Researcher: The target is the endoribonuclease YbeY, from Pseudomonadota.

Target sequence: MSVNIQIATKSDEVPRPEDIRRWAEHALDLCAEEMAMTVRVVGIEEGTELNERWRKGTGPTNVLAFCIDDLEISPPLLGDVVICAPVVDMEAHRDGKVANAHWAHLVIHGTLHLLGYNHVDPIDAEKMEQLERELLHDLRYPDPYI

Starting minibinder: MILKITKKSFKKLREAAGEKLDKFVVEIDDDNVYLNVDPEPGINLLDFLSEVFRKKSLIKLKVV

A model of the two together, with the target as the first chain:
């Protein structure tokens, strides 16, 4: 597995790159073959620009997944997970979650999207959420949906 | 790390990324182009491609 880590912010509470890599790699280990991806950690300004440009949203969001699906490349280059650190930290604080637990969930969630999981209908949503619970449990993190 | 890309996909990628992509090429055979992710210190293919993809419509955005 190859997880490229980009820290593009000075936020105080960004997890160590090795922890972010471990969380992404754990989700990638669902697949038998080697995979490549990037996790980019951004601040409010870049997070806002990307969400507005690509989602037509207002302000930043916690995670965006940029999927690549039209290149024949090996190992597969899945794309980028972009995480807005201030949003994630605010959500963890607001909801009384341990910061690294919330971060690990969002890294795994974005990585599962790059792997082609979705939550368009209730069956797919339950399948994806159950997989997230299992992956987090392996890492000794609590169920994020309680 | 070495990425193997078909010549067809390399052409698409080069159209989006420009001539700077060529500095990552280390081998070409009948069907494929081989890219070195780390051709020299401070130069990384995944960093380069991430920048390109965020600027071009090559990437489909999935919403969380």

Modeller: The structures and binding effects, however plausible, are computed predictions and have not been measured.

Researcher: What happens when the binder takes L13K, F53L and V64Q together?

Modeller: They are expected to hurt badly. In the starting design, binder Phe53 rests on target Ile68, binder Val64 meets target Val63, His109 and His113, and binder Leu13 only grazes the target. The variant cannot be placed reliably. Lost hydrophobic surface may be responsible, but no edit can be singled out.

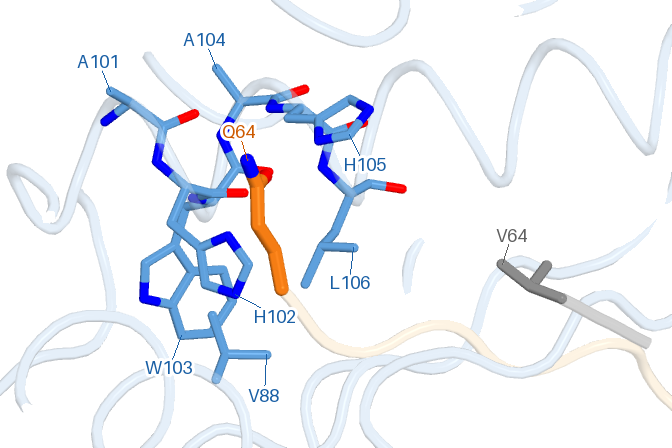
V64Q laid onto the earlier design's pose, with the old side chain gray, the new one orange and target residues, including Val88, His102 and Trp103, blue. Here and below, any dashes link polar atoms that lie close in one sampled model; only those that persist from model to model count as bonds in the text.

Researcher: What about K55R, in the third helix?

Modeller: No real change is expected. Either residue hydrogen-bonds through the backbone to target Arg53, and the positive charge is preserved. The starting design remains the running best.

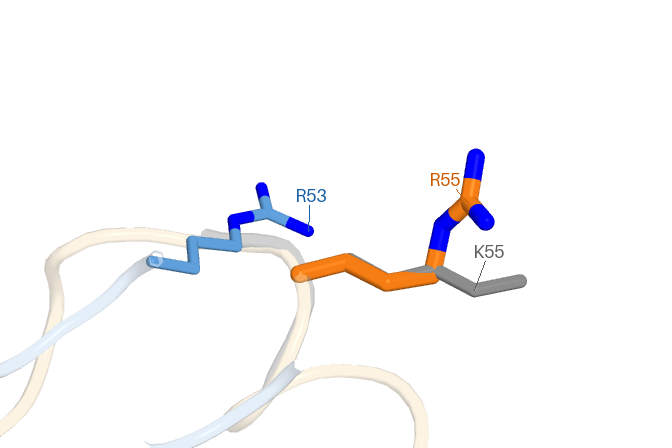
K55R with target Arg53.

Researcher: And I5R, in the first strand?

Modeller: That is expected to hurt severely. Binder Ile5 lies against target Ile73, whereas arginine yields no trustworthy pose. A long, charged side chain probably suits this nonpolar contact poorly.

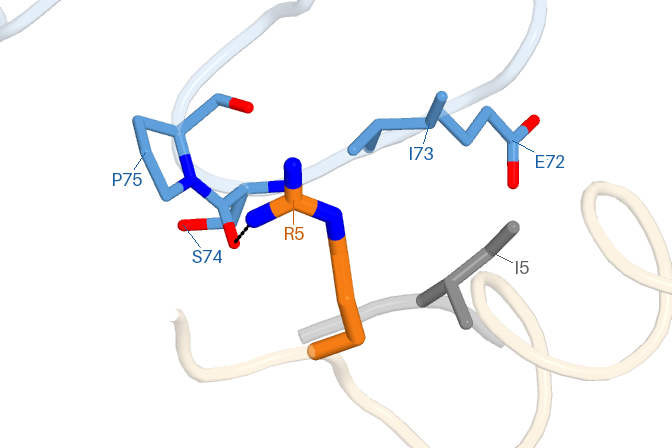
I5R with target Glu72, Ile73, Ser74 and Pro75.

Researcher: How does L3F, on the same strand, fare?

Modeller: It is expected to help, and this variant becomes the running best. Binder Leu3 touches target Ile73 and Pro75. Phenylalanine keeps both and reaches target Ala36, so the larger ring seems to cover this nonpolar patch more fully.

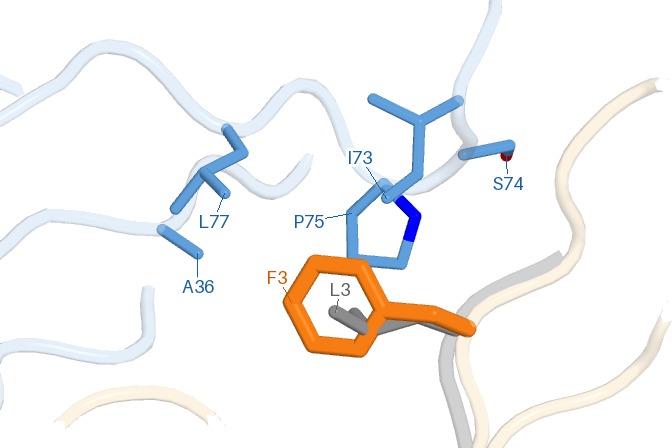
L3F with target Ala36, Ile73, Ser74, Pro75 and Leu77.

Researcher: What does I59F do in the binder's tail loop?

Modeller: Predicted binding stays level, so the edit is left out. In the running best, binder Ile59 touches target Leu71. The ring adds target Ile68, and binder Leu46 picks up target Leu77, but the extra contacts bring no evident benefit.

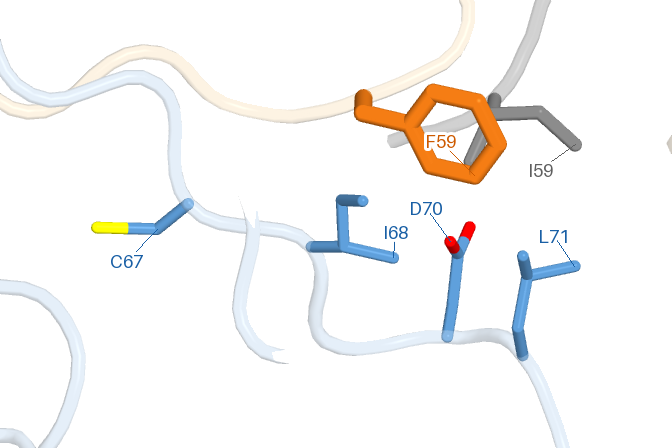
I59F with target Cys67, Ile68, Asp70 and Leu71.

Researcher: Suppose I5H, S50E, L61I and V63L come together?

Modeller: Expect them to hurt greatly, with no dependable pose. Beforehand, binder Ile5 meets target Ile73, binder Ser50 hydrogen-bonds to target Thr38 and Asp80, and binder Leu61 and Val63 both touch target Trp54. Glutamate might be repelled by target Asp80, and histidine makes the strand more polar, but the effects cannot be separated.

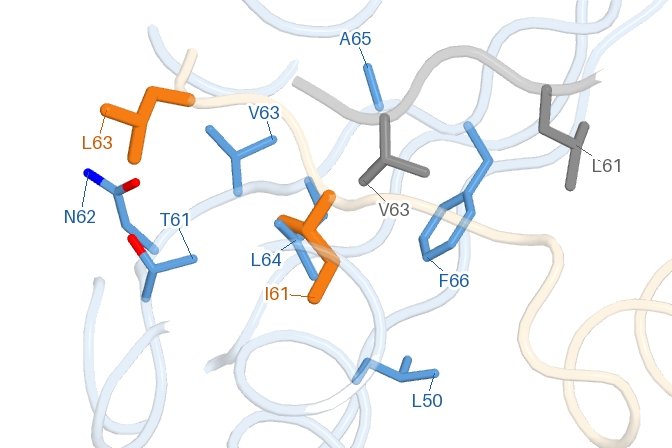
L61I and V63L laid onto the earlier design's pose, with target residues including Leu50, Leu64 and Phe66.

Researcher: What comes of S57G, in the tail loop?

Modeller: It is expected to make little difference and is not kept. Serine and glycine alike only brush target Trp54, so this side chain appears to contribute little.

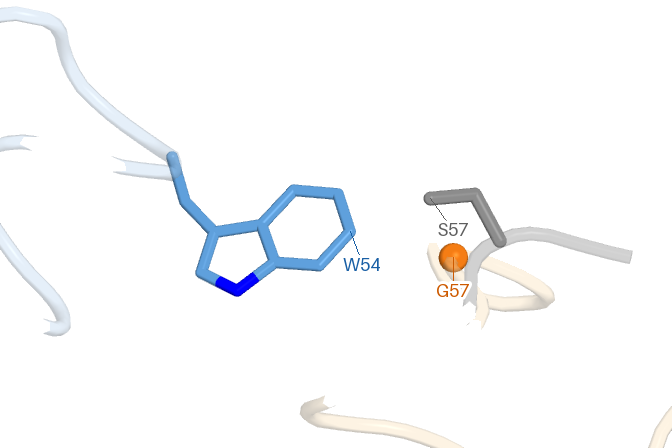
S57G with target Trp54.

Researcher: How about L13M, L46A and R54K?

Modeller: This set is expected to hurt considerably. Binder Arg54 forms salt bridges with target Glu46 and Asp80, and lysine keeps only the first. Binder Ala46 still touches target Asn4 but offers less surface, while binder Met13 stays peripheral. The lost bridge and smaller side chain may both matter.

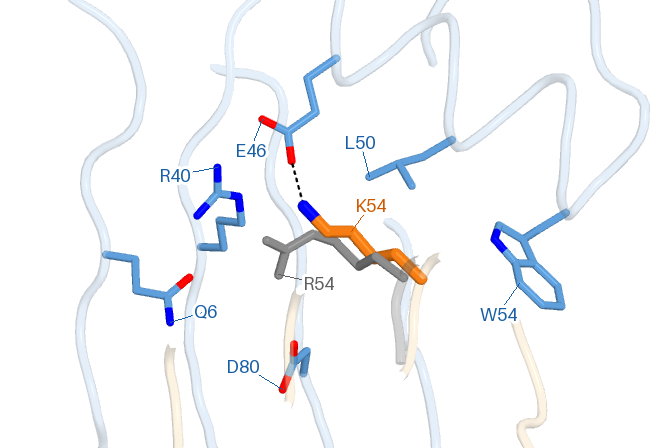
R54K with target residues including Arg40, Glu46, Leu50 and Asp80.

Researcher: And M1E combined with S57G and I59F?

Modeller: Together they are expected to help, and all three enter the running best. Binder Glu1 trades methionine's packing against target Ser2 and Pro75 for a hydrogen bond to that serine, despite lying near the like charge of target Glu34. Binder Phe59 sits on target Trp54 and Phe66, whereas isoleucine touched target Leu71, and binder Gly57 remains marginal. Since S57G and I59F are each neutral alone, the gain could come from M1E or from the combination.

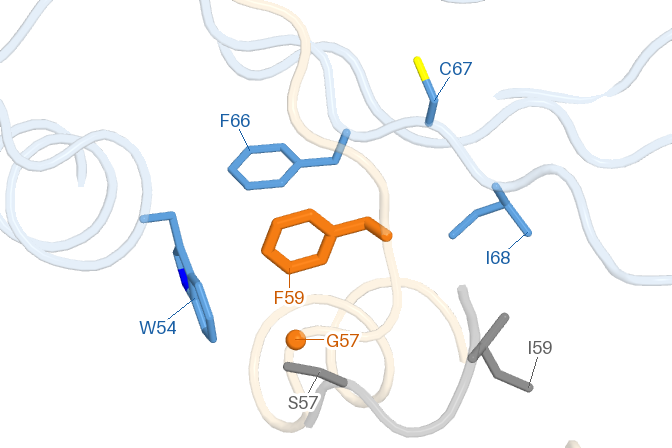
I59F and S57G, with the old binder laid onto the new pose and target Trp54, Phe66, Cys67 and Ile68.

Researcher: What follows from S9D, L61I and V63D?

Modeller: They are expected neither to help nor to hurt, so the running best stands. Binder Asp9, in the first helix, keeps serine's hydrogen bond to the backbone of target Glu72 but brings like charges together. Binder Ile61 loses target Leu64 while retaining target Trp54, Arg55 and Phe66. Binder position 63 hardly reaches the target, which may be why it tolerates a charge.

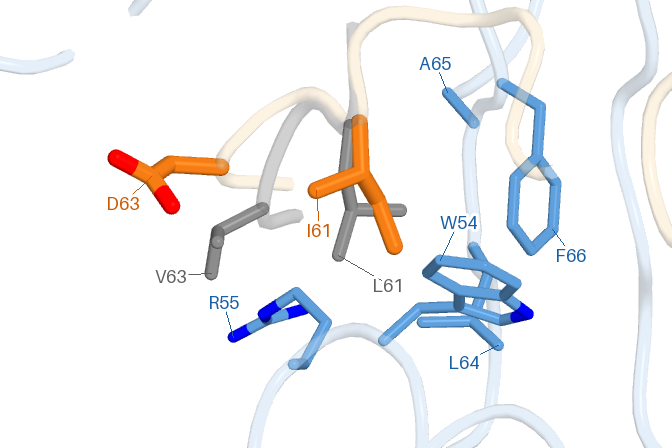
L61I and V63D with target Trp54, Arg55, Leu64, Ala65 and Phe66.

Researcher: What is the outcome for E1M, T6S and R54S?

Modeller: These edits are expected to hurt. Binder Ser54 gives up arginine's salt bridge to target Asp80 and its packing against target Arg40 and Leu50. Binder Met1 loses the hydrogen bond to target Ser2, while binder Ser6 preserves threonine's contacts with target Glu72. Binder positions 54 and 1 therefore seem the likelier causes.

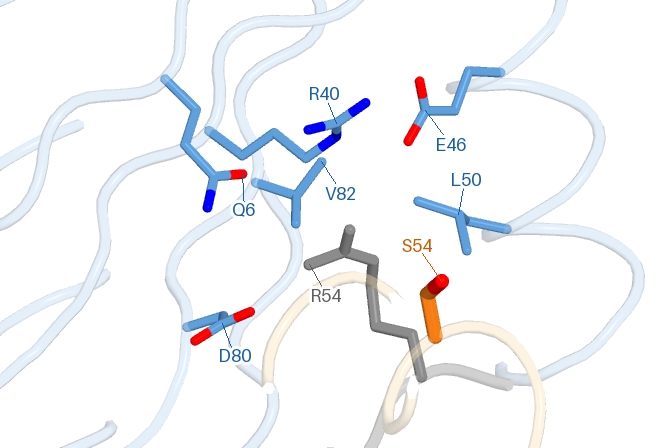
R54S with target residues including Arg40, Glu46, Leu50 and Asp80.

Researcher: And for F53L, R54K and F59I?

Modeller: The prediction is that they hurt. Binder Leu53 keeps target Ile68 but loses the ring's contacts with target Leu71 and Leu77. Binder Lys54 still pairs with target Asp80, though it leaves target Leu50. Binder Ile59 actually adds target Cys67 and Ile68, so the contacts only partly explain the result. Reduced aromatic surface may contribute.

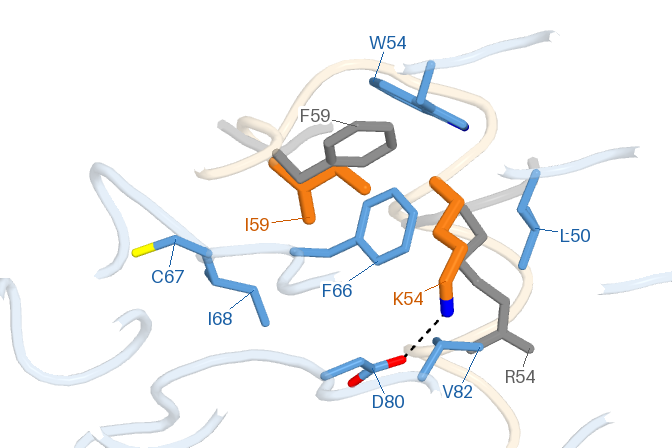
R54K and F59I with target residues including Leu50, Trp54, Phe66 and Asp80.

Researcher: Where do F3M, L46T, F59R and L61E lead?

Modeller: They are expected to hurt a great deal. Binder Phe59 and Leu61 both cover target Trp54 and Phe66, and their charged replacements abandon those rings, plausibly because burying charge is costly. Binder Met3 also loses target Ala36, while binder Thr46 retains target Asn4.

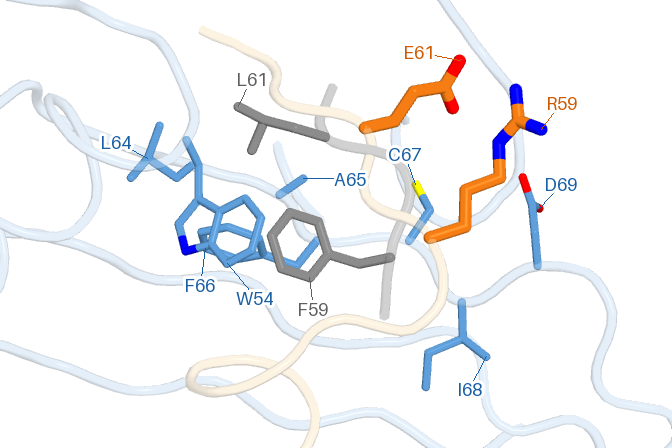
L61E and F59R with target residues including Trp54, Leu64, Phe66 and Cys67.

Researcher: What about L46M, L49I, R54F and L61F?

Modeller: The four are expected to help, and they are carried forward. Binder Phe54 gives up the salt bridge but lies against target Leu50, Trp54, Phe66 and Asp80, and no longer puts a positive charge near target Arg40. On the same helix, binder Met46 adds target Ala36 and Met37, and binder Ile49 settles against target Leu77, which leucine only grazed. Binder Phe61 keeps leucine's partners. Broader nonpolar packing is a reasonable explanation, though no edit is isolated.

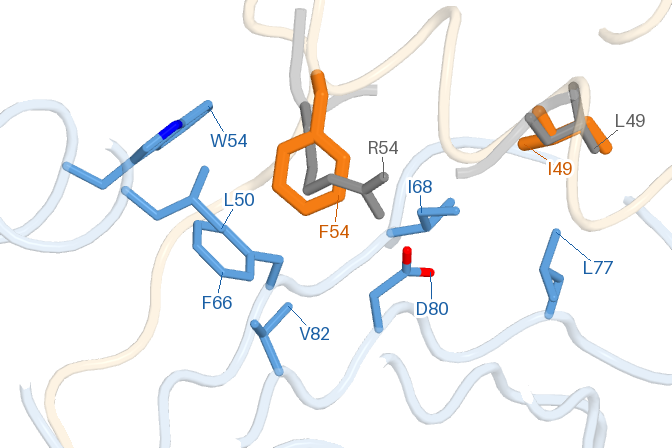
R54F and L49I with target residues including Leu50, Trp54, Phe66 and Leu77.

Researcher: How does M46F compare with that running best?

Modeller: It is expected to hurt sharply. The ring keeps target Asn4 and finds target Leu77, but loses target Ala36 and Met37. A flexible methionine probably fits where a rigid ring cannot. Binder Lys4 and Lys60 also lose packing, suggesting a wider shift.

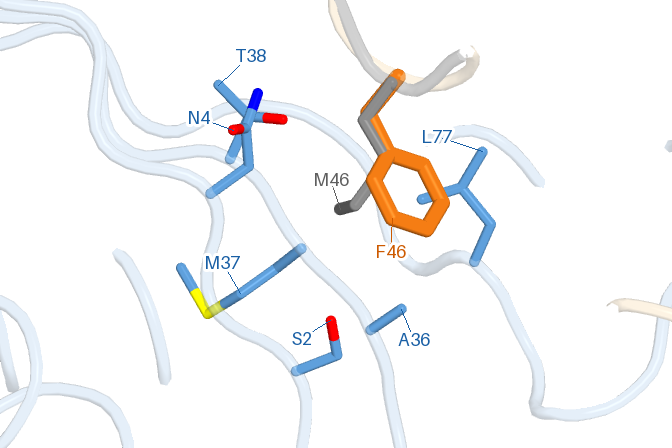
M46F with target residues including Asn4, Ala36, Met37 and Leu77.

Researcher: What do S9R, F54K, L58Q and F59K do?

Modeller: Expect this combination to hurt heavily, as no convincing pose emerges. Binder Phe54 and Phe59 both lie on target Trp54 and Phe66, and two lysines probably dismantle that aromatic cluster. Replacing binder Ser9, beside target Leu71 and Glu72, or the peripheral binder Leu58 could also contribute.

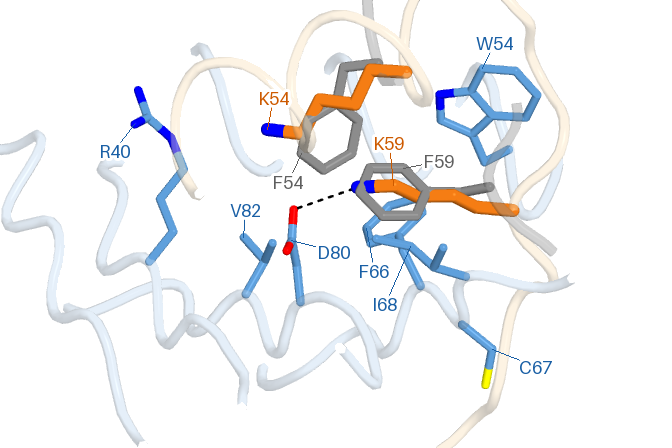
F59K and F54K with target residues including Trp54, Phe66, Ile68 and Asp80.

Researcher: And K4R, in the first strand?

Modeller: Binding is expected to be essentially unchanged, and the edit is dropped. Both residues rest against target Ser74 and share a backbone hydrogen bond with it, which either side chain allows.

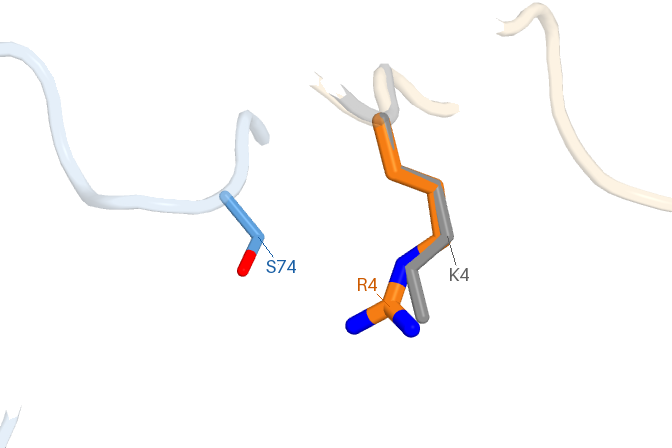
K4R with target Ser74.

Researcher: Which design is best overall?

Modeller: The one carrying M1E, L3F, L46M, L49I, R54F, S57G, I59F and L61F. It is predicted to bind far better than the start, with a confidently modelled interface.

Final sequence: EIFKITKKSFKKLREAAGEKLDKFVVEIDDDNVYLNVDPEPGINLMDFISEVFFKKGLFKFKVV

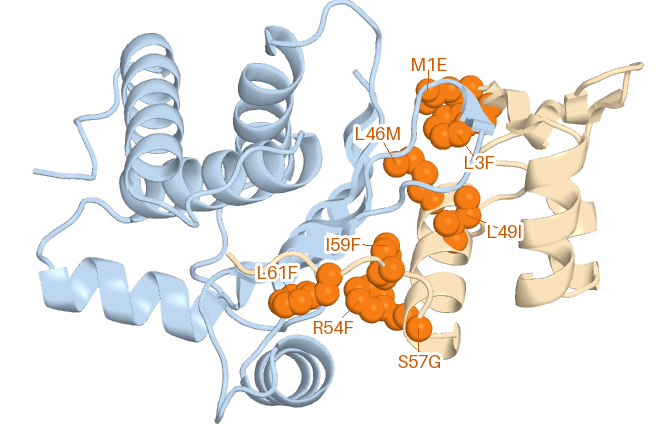
The whole final complex, with the target pale blue, the binder pale orange and side chains that differ from the start as orange spheres.

Researcher: What does this target want from a binder?

Modeller: The predictions favor nonpolar side chains at binder positions 54, 59 and 61, all phenylalanine in the best design, around target Trp54 and Phe66, although those gains come from grouped edits. Single edits support phenylalanine at binder position 3 and isoleucine at 5, against target Ile73, and methionine over phenylalanine at 46. Binder Ile49, Phe53 and Val64 extend the nonpolar surface.

Polar contacts frame that packing. Binder Lys4 and Thr6 pair with the backbone of target Ser74 and Glu72, and binder Lys60 and Lys62 with that of target Cys67 and Ala65. Binder Asp47 hydrogen-bonds to target Asn4 and Gln6, and binder Ser50 to target Asp80.

In the binder, the predictions argue against arginine at 5, a bulky ring at 46 and, less directly, lysine or serine at 54, leucine at 53, and charges at 59 or 61.